# Minibinder edits against a DUF192 domain-containing protein

The target is a DUF192 domain-containing protein from Methanosarcinales, and the binder is a 92-residue minibinder.

Target sequence: MMLLKYDGTPIATHIECVTTMFRMMRGLMFRRKVPDDYAMVFVFPKPRNGSIHTLFMRFPIDVIFLNNDKIIIDIARLNPWTGYKHVRNVSYIIEMNAGVSDRYELATGTRLIFDTVATSISDQA
Starting design: MSFKEIFKELKKQLKELSKALEKIYKKKKLDPKEFKILENLLNGLKHFKDELQYLVDNDDDFDDDAREIIKDLEEAIDKIEKFLKKMRKKQQ

Modelled complex:
């Protein structure tokens, strides 16, 4: 599974899709680091308000918010503990190392390509 | 990392956060950056508490450990809210 820019450029090749309530709550908390080509993809079955906090984080992240068409609607760079971002009408959230969004020139309006095999299962148990 | 290990680490780091915040509560003045940082922390704590509460409400297996953490979060949230309210009044 790969995360690609609209033109096919690979952004990340180590993808972790999260769909359950507990995994979404945990996110990347407590991890010392992730590989440079890592992305965590939060998958919402219906568009919802998406909030990200950086409590218990050990490294800064780039956070990408996507609509149902997988088009970027917001981007933030958040530092551990002091980051918070809230975005409306989100279908996917992608967390990566800080700097990746600059490296691949990701911006609002950019379409990303990725498959989420992880689930039709709602994270609301 | 097991659920038990996760909750143990949460308790530890919330205790460390509380100690760090005691130093912040002694400050006489906050600049706009410091206000924003504390507001972000507050919103994060509230969101995390809501996530834990949702988990507790929907999974009986997490009740005791999660309720302790929720209580700690509520205490931190209350203190930060009061501090920010006081500092906003003082510095307008």
């Amino acid at each position: 599974m790969m995360l690609l820019k609209y033109d096919g450029t690979p952004i990340a090749t180590h993808i972790e899709c999260v769909t359950t309530m507990f995994r979404m709550m945990r996110g990347l908390m407590f991890r010392r680091k992730v590989p440079d080509d890592y992305a965590m993809v939060f998958v919402f079955p219906k568009p919802r308000n998406g909030s990200i906090h950086t409590l218990f984080m050990r490294f800064p992240i780039d956070v990408i918010f996507l609509n149902n068409d997988k088009i970027i609607i917001d981007i933030a760079r958040l530092n551990p503990w002091t980051g918070y971002k809230h975005v409306r009408n989100v279908s996917y959230i992608i967390e990566m190392n800080a700097g990746v969004s600059d490296r691949y020139e990701l911006a609002t309006g950019t379409r990303l390509i990725f498959d989420t095999v992880a689930t039709s299962i709602s994270d609301q148990a | 990392m097991s659920f038990k290990e996760i909750f143990k680490e949460l308790k530890k780091q919330l205790k460390e956060l509380s100690k760090a915040l005691e130093k912040i509560y002694k400050k006489k003045k906050l600049d706009p950056k410091e206000f924003k940082i504390l507001e972000n922390l507050l919103n994060g704590l509230k969101h995390f508490k809501d996530e834990l509460q949702y988990l507790v409400d929907n999974d009986d297996d997490f009740d005791d450990d999660a309720r302790e953490i929720i209580k700690d979060l509520e205490e931190a949230i209350d203190k930060i809210e009061k501090f920010l309210k006081k500092m906003r009044k003082k510095q307008q």

The structures and outcomes below are all computed; no one has measured binding, so every verdict is a prediction.

1. The first trial made the edit F48T. Phe48 sat in the middle of the binder's helix 2, where its ring was modelled against the target's Met25, Met29, His53, Leu55 and Phe56. The edit was computed to be strongly unfavorable, and the starting design stayed the best design so far. Thr48 could not be placed with confidence against the target. The likely reason is size: threonine is too small and too polar to replace a large aromatic ring among so many hydrophobic side chains.

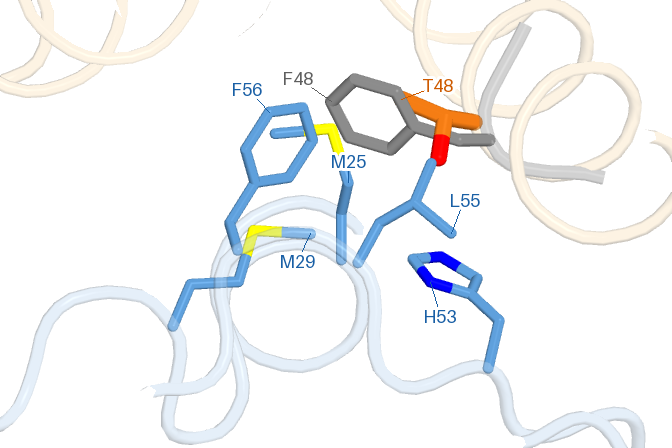
F48T, with the old side chain in gray, the new one in orange and the target's Met25, Met29, His53, Leu55 and Phe56 in blue. Here and below, any dashes link polar atoms that lie close in one sampled model; a bond that most other predictions lack is treated as absent in the text.

2. Next came H47F, one position earlier on helix 2. The binder's His47 lay against the target's Ser51. The edit was computed to be neutral, so it was not carried forward. Phe47 kept the contact with Ser51 and added one with the target's His53. The extra aromatic surface probably gained little beside a small, polar serine.

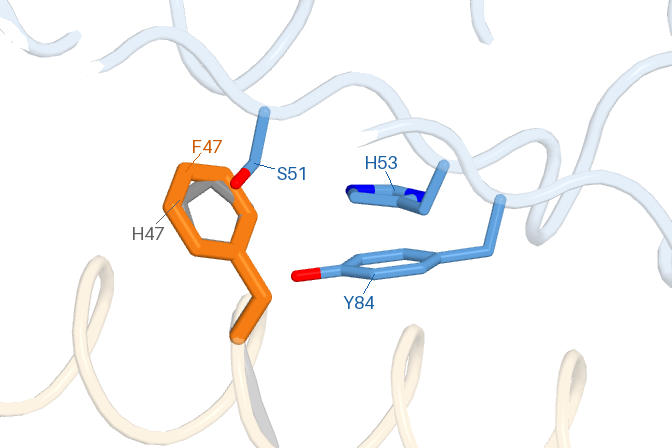
H47F, shown with the target's Ser51, His53 and Tyr84.

3. This trial combined L17F/L45A/F48Y. In the binder's helix 1, Leu17 touched the target's Trp81; in helix 2, Leu45 touched Leu55, and Phe48 held the five-residue contact described in trial 1. Together the edits were computed to be strongly unfavorable, and the best design so far was unchanged. Phe17 still met Trp81, Ala45 all but lost Leu55, and Tyr48 kept every partner except Leu55. Lost hydrophobic contact with Leu55 may have contributed, but the trial cannot say which edit did the harm.

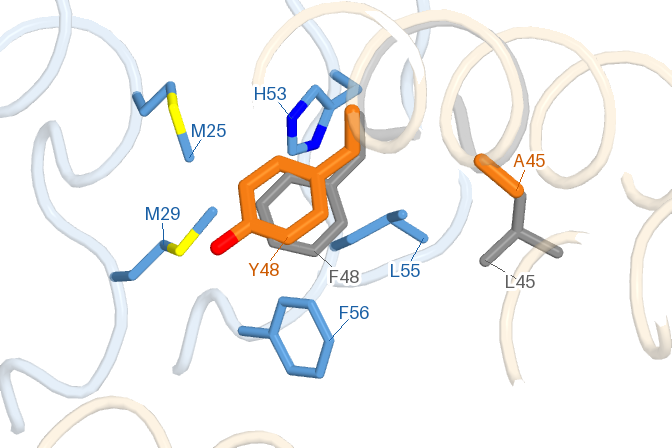
F48Y and L45A, shown with the target's Met25, Met29, His53, Leu55 and Phe56.

4. The edits here were F3Y/L10P/F48M. On the binder's helix 1, Phe3 packed against the target's Phe22, and Leu10 against Phe30 and Phe56; Phe48 was again the helix 2 residue facing Met25, Met29, His53, Leu55 and Phe56. The set was computed to be strongly unfavorable and was dropped. None of the three new side chains had a reliable modelled position at the interface. Proline commonly disrupts helices, so L10P is a plausible culprit, though the edits were not separated.

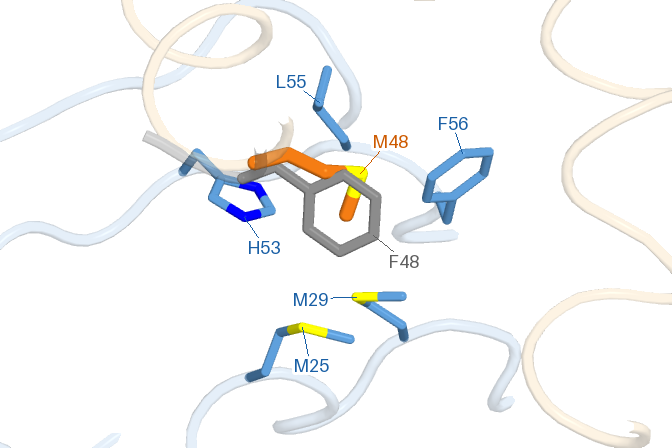
F48M, shown with the target's Met25, Met29, His53, Leu55 and Phe56.

5. I6T changed a helix 1 residue of the binder. Ile6 packed on the target's Phe22 and Arg26. The outcome was computed to be neutral, and isoleucine was kept. Thr6 held on to Phe22 but let go of Arg26, while the backbone of the binder's Met1 gained a hydrogen bond to that arginine. The new bond may have offset the smaller hydrophobic contact.

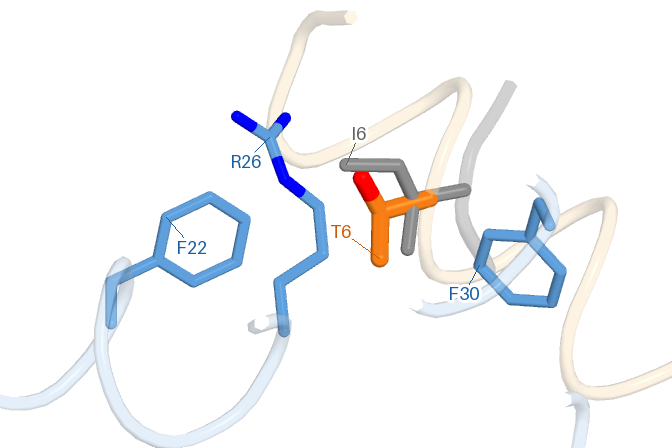
I6T, shown with the target's Phe22, Arg26 and Phe30.

6. N58D lay toward the end of the binder's helix 2, where Asn58 made only marginal contact with the target's Met21. Computed to be neutral, the edit was not adopted. Asp58 had no lasting contact with the target. With so little interaction there to begin with, a new charge probably had little to act on.

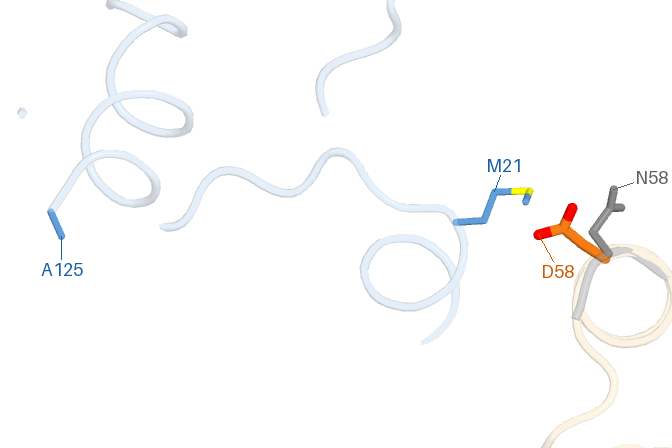
N58D, shown with the target's Met21 and Ala125.

7. Three edits were made at once: L14M/N43I/E51D. The binder's Leu14, in helix 1, touched the target's Phe56; in helix 2, Asn43 touched Tyr84 and Glu51 touched Met25. The combination was computed to be unfavorable, leaving the best design so far in place. Met14 and Ile43 kept their partners, whereas Asp51 had only slight contact with Met25 and His53. Neighboring contacts also shifted: the binder's Gln13 lost Trp81, Asn40 exchanged Tyr84 for Thr82, and His47 exchanged packing on Ser51 for a hydrogen bond to Tyr84. Aspartate's shorter side chain may explain the weakened contact at position 51, but the overall result belongs to the set.

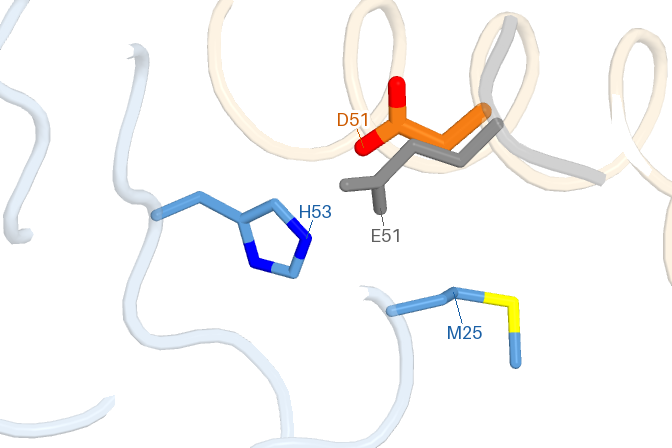
E51D, shown with the target's Met25 and His53.

8. L73A was in the binder's helix 3, where Leu73 had no stable contact with the target. The edit was computed to be favorable and was carried forward, making this the new best design so far. Ala73 did not touch the target either, and two contacts elsewhere disappeared: the binder's Leu14 with Phe56, and Phe48 with Met25. The contacts therefore do not explain the gain.

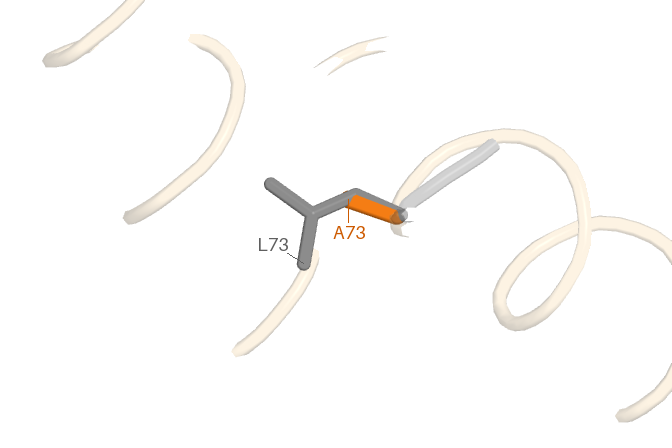
L73A, with no target residue close enough to be drawn.

9. P32E was tried on the design carrying L73A. Pro32, in the binder's helix 2, had no steady contact with the target. The edit was computed to be neutral and was left out. Glu32 made no steady contact either, which fits the lack of any clear effect.

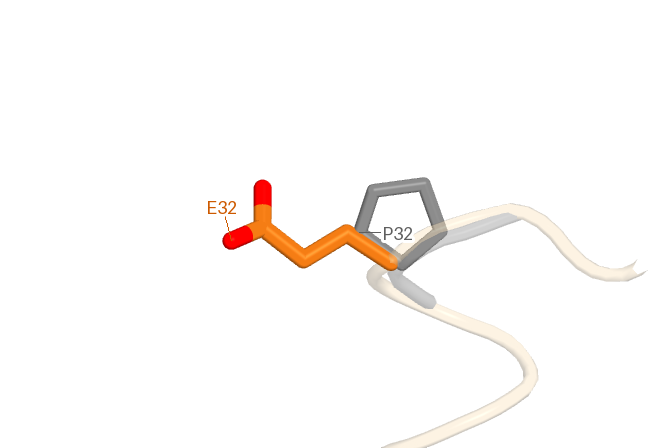
P32E, with no target residue close enough to be drawn.

10. L55I swapped one hydrophobic residue for another of the same size. Leu55, on the binder's helix 2, packed on the target's Met21, Phe22 and Met25. The swap was computed to be neutral, and leucine stayed. Ile55 reached the same three residues, so a similar hydrophobic surface probably served equally well.

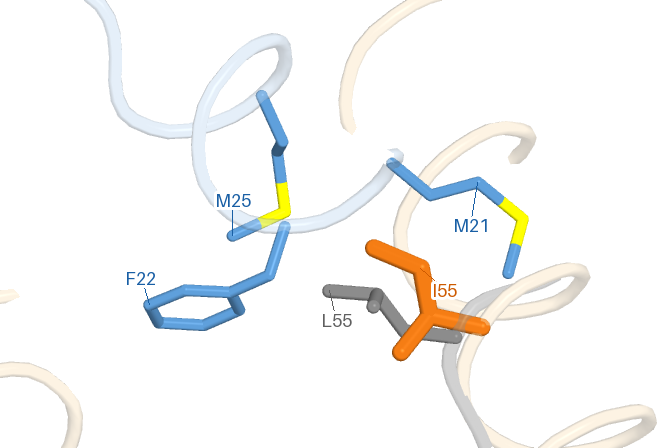
L55I, shown with the target's Met21, Phe22 and Met25.

11. I6D returned to helix 1 of the binder, where Ile6 packed on the target's Phe22 and Arg26. The edit was computed to be unfavorable and was rejected. Asp6 formed a salt bridge with Arg26 and touched Phe30, but lost Phe22. Elsewhere, the binder's Leu14 regained Phe56 and Met1 lost Phe30. A likely reason is that placing a charge beside aromatic rings cost more than the salt bridge returned.

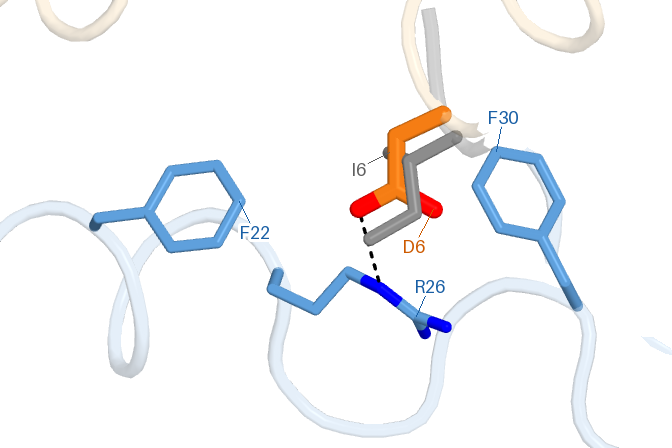
I6D, shown with the target's Phe22, Arg26 and Phe30.

12. G44S added a small polar side chain to the binder's helix 2. Gly44 came only marginally close to the target's His53, Leu55 and Tyr84. By itself, the edit was computed to be neutral, and glycine remained. Ser44 packed on His53 and Leu55, and its side chain hydrogen-bonded to the backbone of the target's Gly83. The binder's Phe48 also regained Met25, while His47 lost His53. These mixed changes may have balanced out.

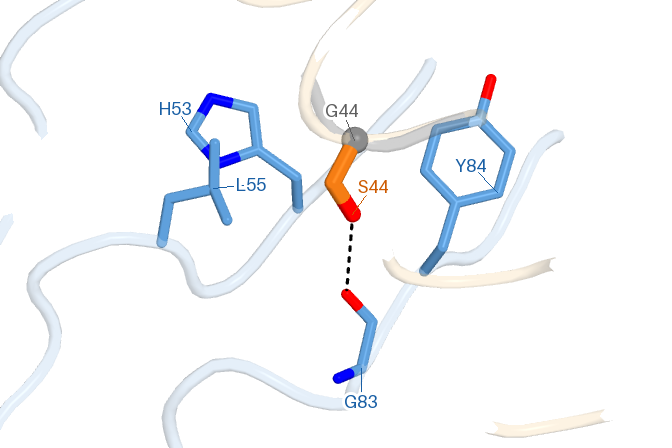
G44S, shown with the target's His53, Leu55, Gly83 and Tyr84.

13. G44S came back alongside two other helix 2 edits, as G44S/H47M/E51Q. Gly44 was in only marginal contact; the binder's His47 packed on the target's Ser51 and His53 and hydrogen-bonded to the backbone of Ser51; Glu51 packed on Met25. The set was computed to be favorable, and all three edits were carried forward in a new best design so far. Ser44 made the same contacts as in trial 12. Met47 reached Ser51, Ile52, His53 and Tyr84, and Gln51 kept Met25 while adding a hydrogen bond to His53. Methionine's long, hydrophobic side chain may have helped, but only G44S had been tested alone, so the gain cannot be divided.

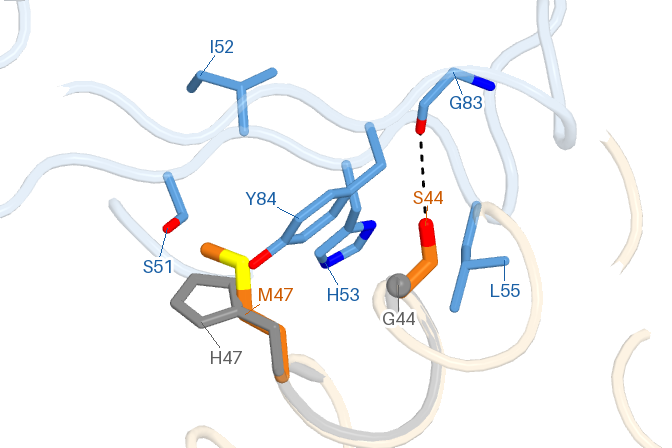
H47M and G44S, shown with the target's Ser51, Ile52, His53, Leu55, Gly83 and Tyr84.

14. F48V tested a smaller hydrophobic residue on the binder's helix 2. In the updated design, Phe48 packed on the target's Met29, His53, Leu55 and Phe56. The edit was computed to be unfavorable, and phenylalanine was retained. Val48 touched only His53; nearby, the binder's Met47 lost Tyr84 and Gln51 lost its hydrogen bond to His53. Valine is hydrophobic but probably too small to fill the space of the ring.

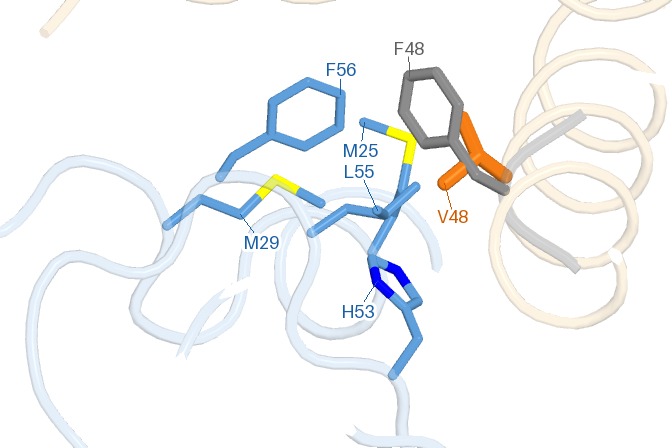
F48V, shown with the target's Met25, Met29, His53, Leu55 and Phe56.

15. The edits F3M/Q51L/F62L touched all three binder helices. Phe3 in helix 1 and Phe62 in helix 3 both packed on the target's Phe22, while Gln51 in helix 2 packed on Met25 and hydrogen-bonded to His53. Jointly they were computed to be unfavorable, so none was kept. Met3 still met Phe22, Leu51 touched Met21 instead of its former partners, and Leu62 had no steady target contact. Leucine cannot make the side-chain hydrogen bond that glutamine made, a possible part of the loss, but no single edit can be blamed.

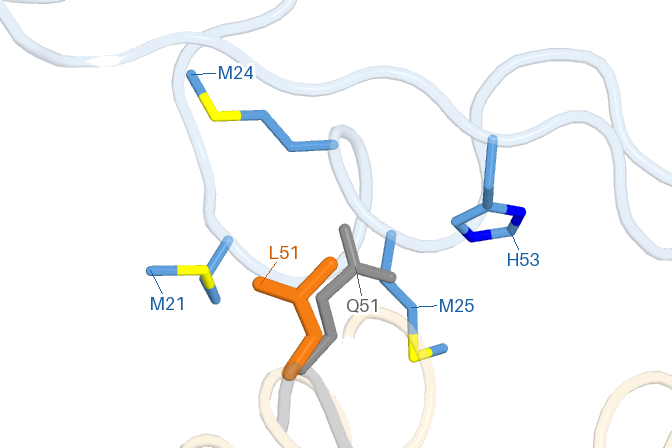
Q51L, shown with the target's Met21, Met24, Met25 and His53.

16. L10R put a positive charge on the binder's helix 1, where Leu10 packed on the target's Phe30 and Phe56. It was computed to be strongly unfavorable, and leucine was kept. Arg10 touched Met29 and Phe56 but not Phe30. The binder's Gln13 also lost Phe30, Phe48 lost Met29, and Gln51 lost its hydrogen bond to His53. A charged side chain probably fits poorly in this hydrophobic patch.

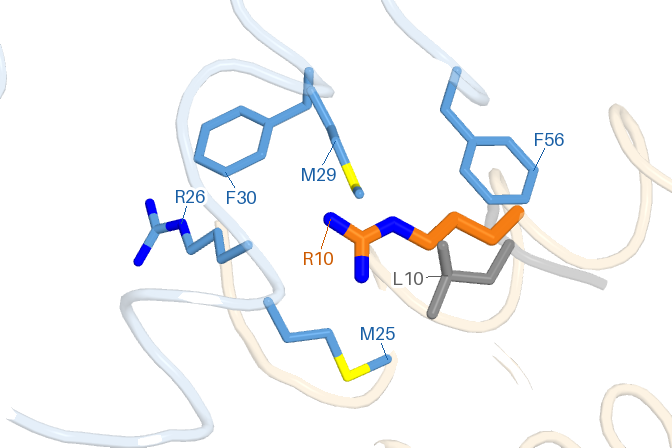
L10R, shown with the target's Met25, Arg26, Met29, Phe30 and Phe56.

The overall best was the design from trial 13, carrying L73A/G44S/H47M/E51Q. Compared with the start, it was computed to be strongly favorable.

Final design: MSFKEIFKELKKQLKELSKALEKIYKKKKLDPKEFKILENLLNSLKMFKDQLQYLVDNDDDFDDDAREIIKDAEEAIDKIEKFLKKMRKKQQ

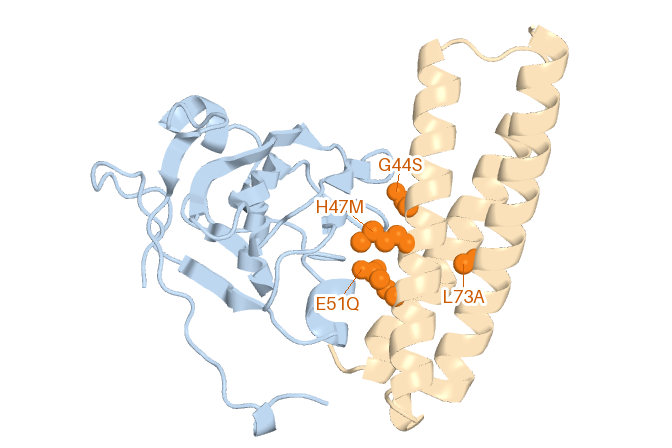
The whole final complex, with the target in pale blue, the binder in pale orange and the side chains that differ from the start as orange spheres.

**What this target wants from a binder**

The predictions favor a hydrophobic face on helices 1 and 2, with a few polar contacts at its edge. Position 48 carries the clearest lesson: keep phenylalanine, which lies against the target's Met29, His53, Leu55 and Phe56. Threonine and valine were each predicted to be worse alone; tyrosine and methionine appeared only in losing combinations. Position 10 favors leucine against Phe30 and Phe56, and arginine should be avoided there. Position 6 tolerates isoleucine or threonine facing Phe22, but not aspartate, despite its salt bridge with Arg26. Position 55 accepts leucine or isoleucine.

Along helix 2, serine at 44, methionine at 47 and glutamine at 51 worked as a set beside the target's strand residues Ser51 to His53 and the nearby Gly83 and Tyr84. Serine alone was neutral, and the other two were never isolated. Aspartate and leucine at 51 appeared only in unfavorable combinations, so the case against them is suggestive. The same caution applies to changing Phe3 or Phe62, both of which pack on Phe22. Finally, L73A shows that a position without target contact can still matter to the prediction, here for reasons the contacts do not reveal.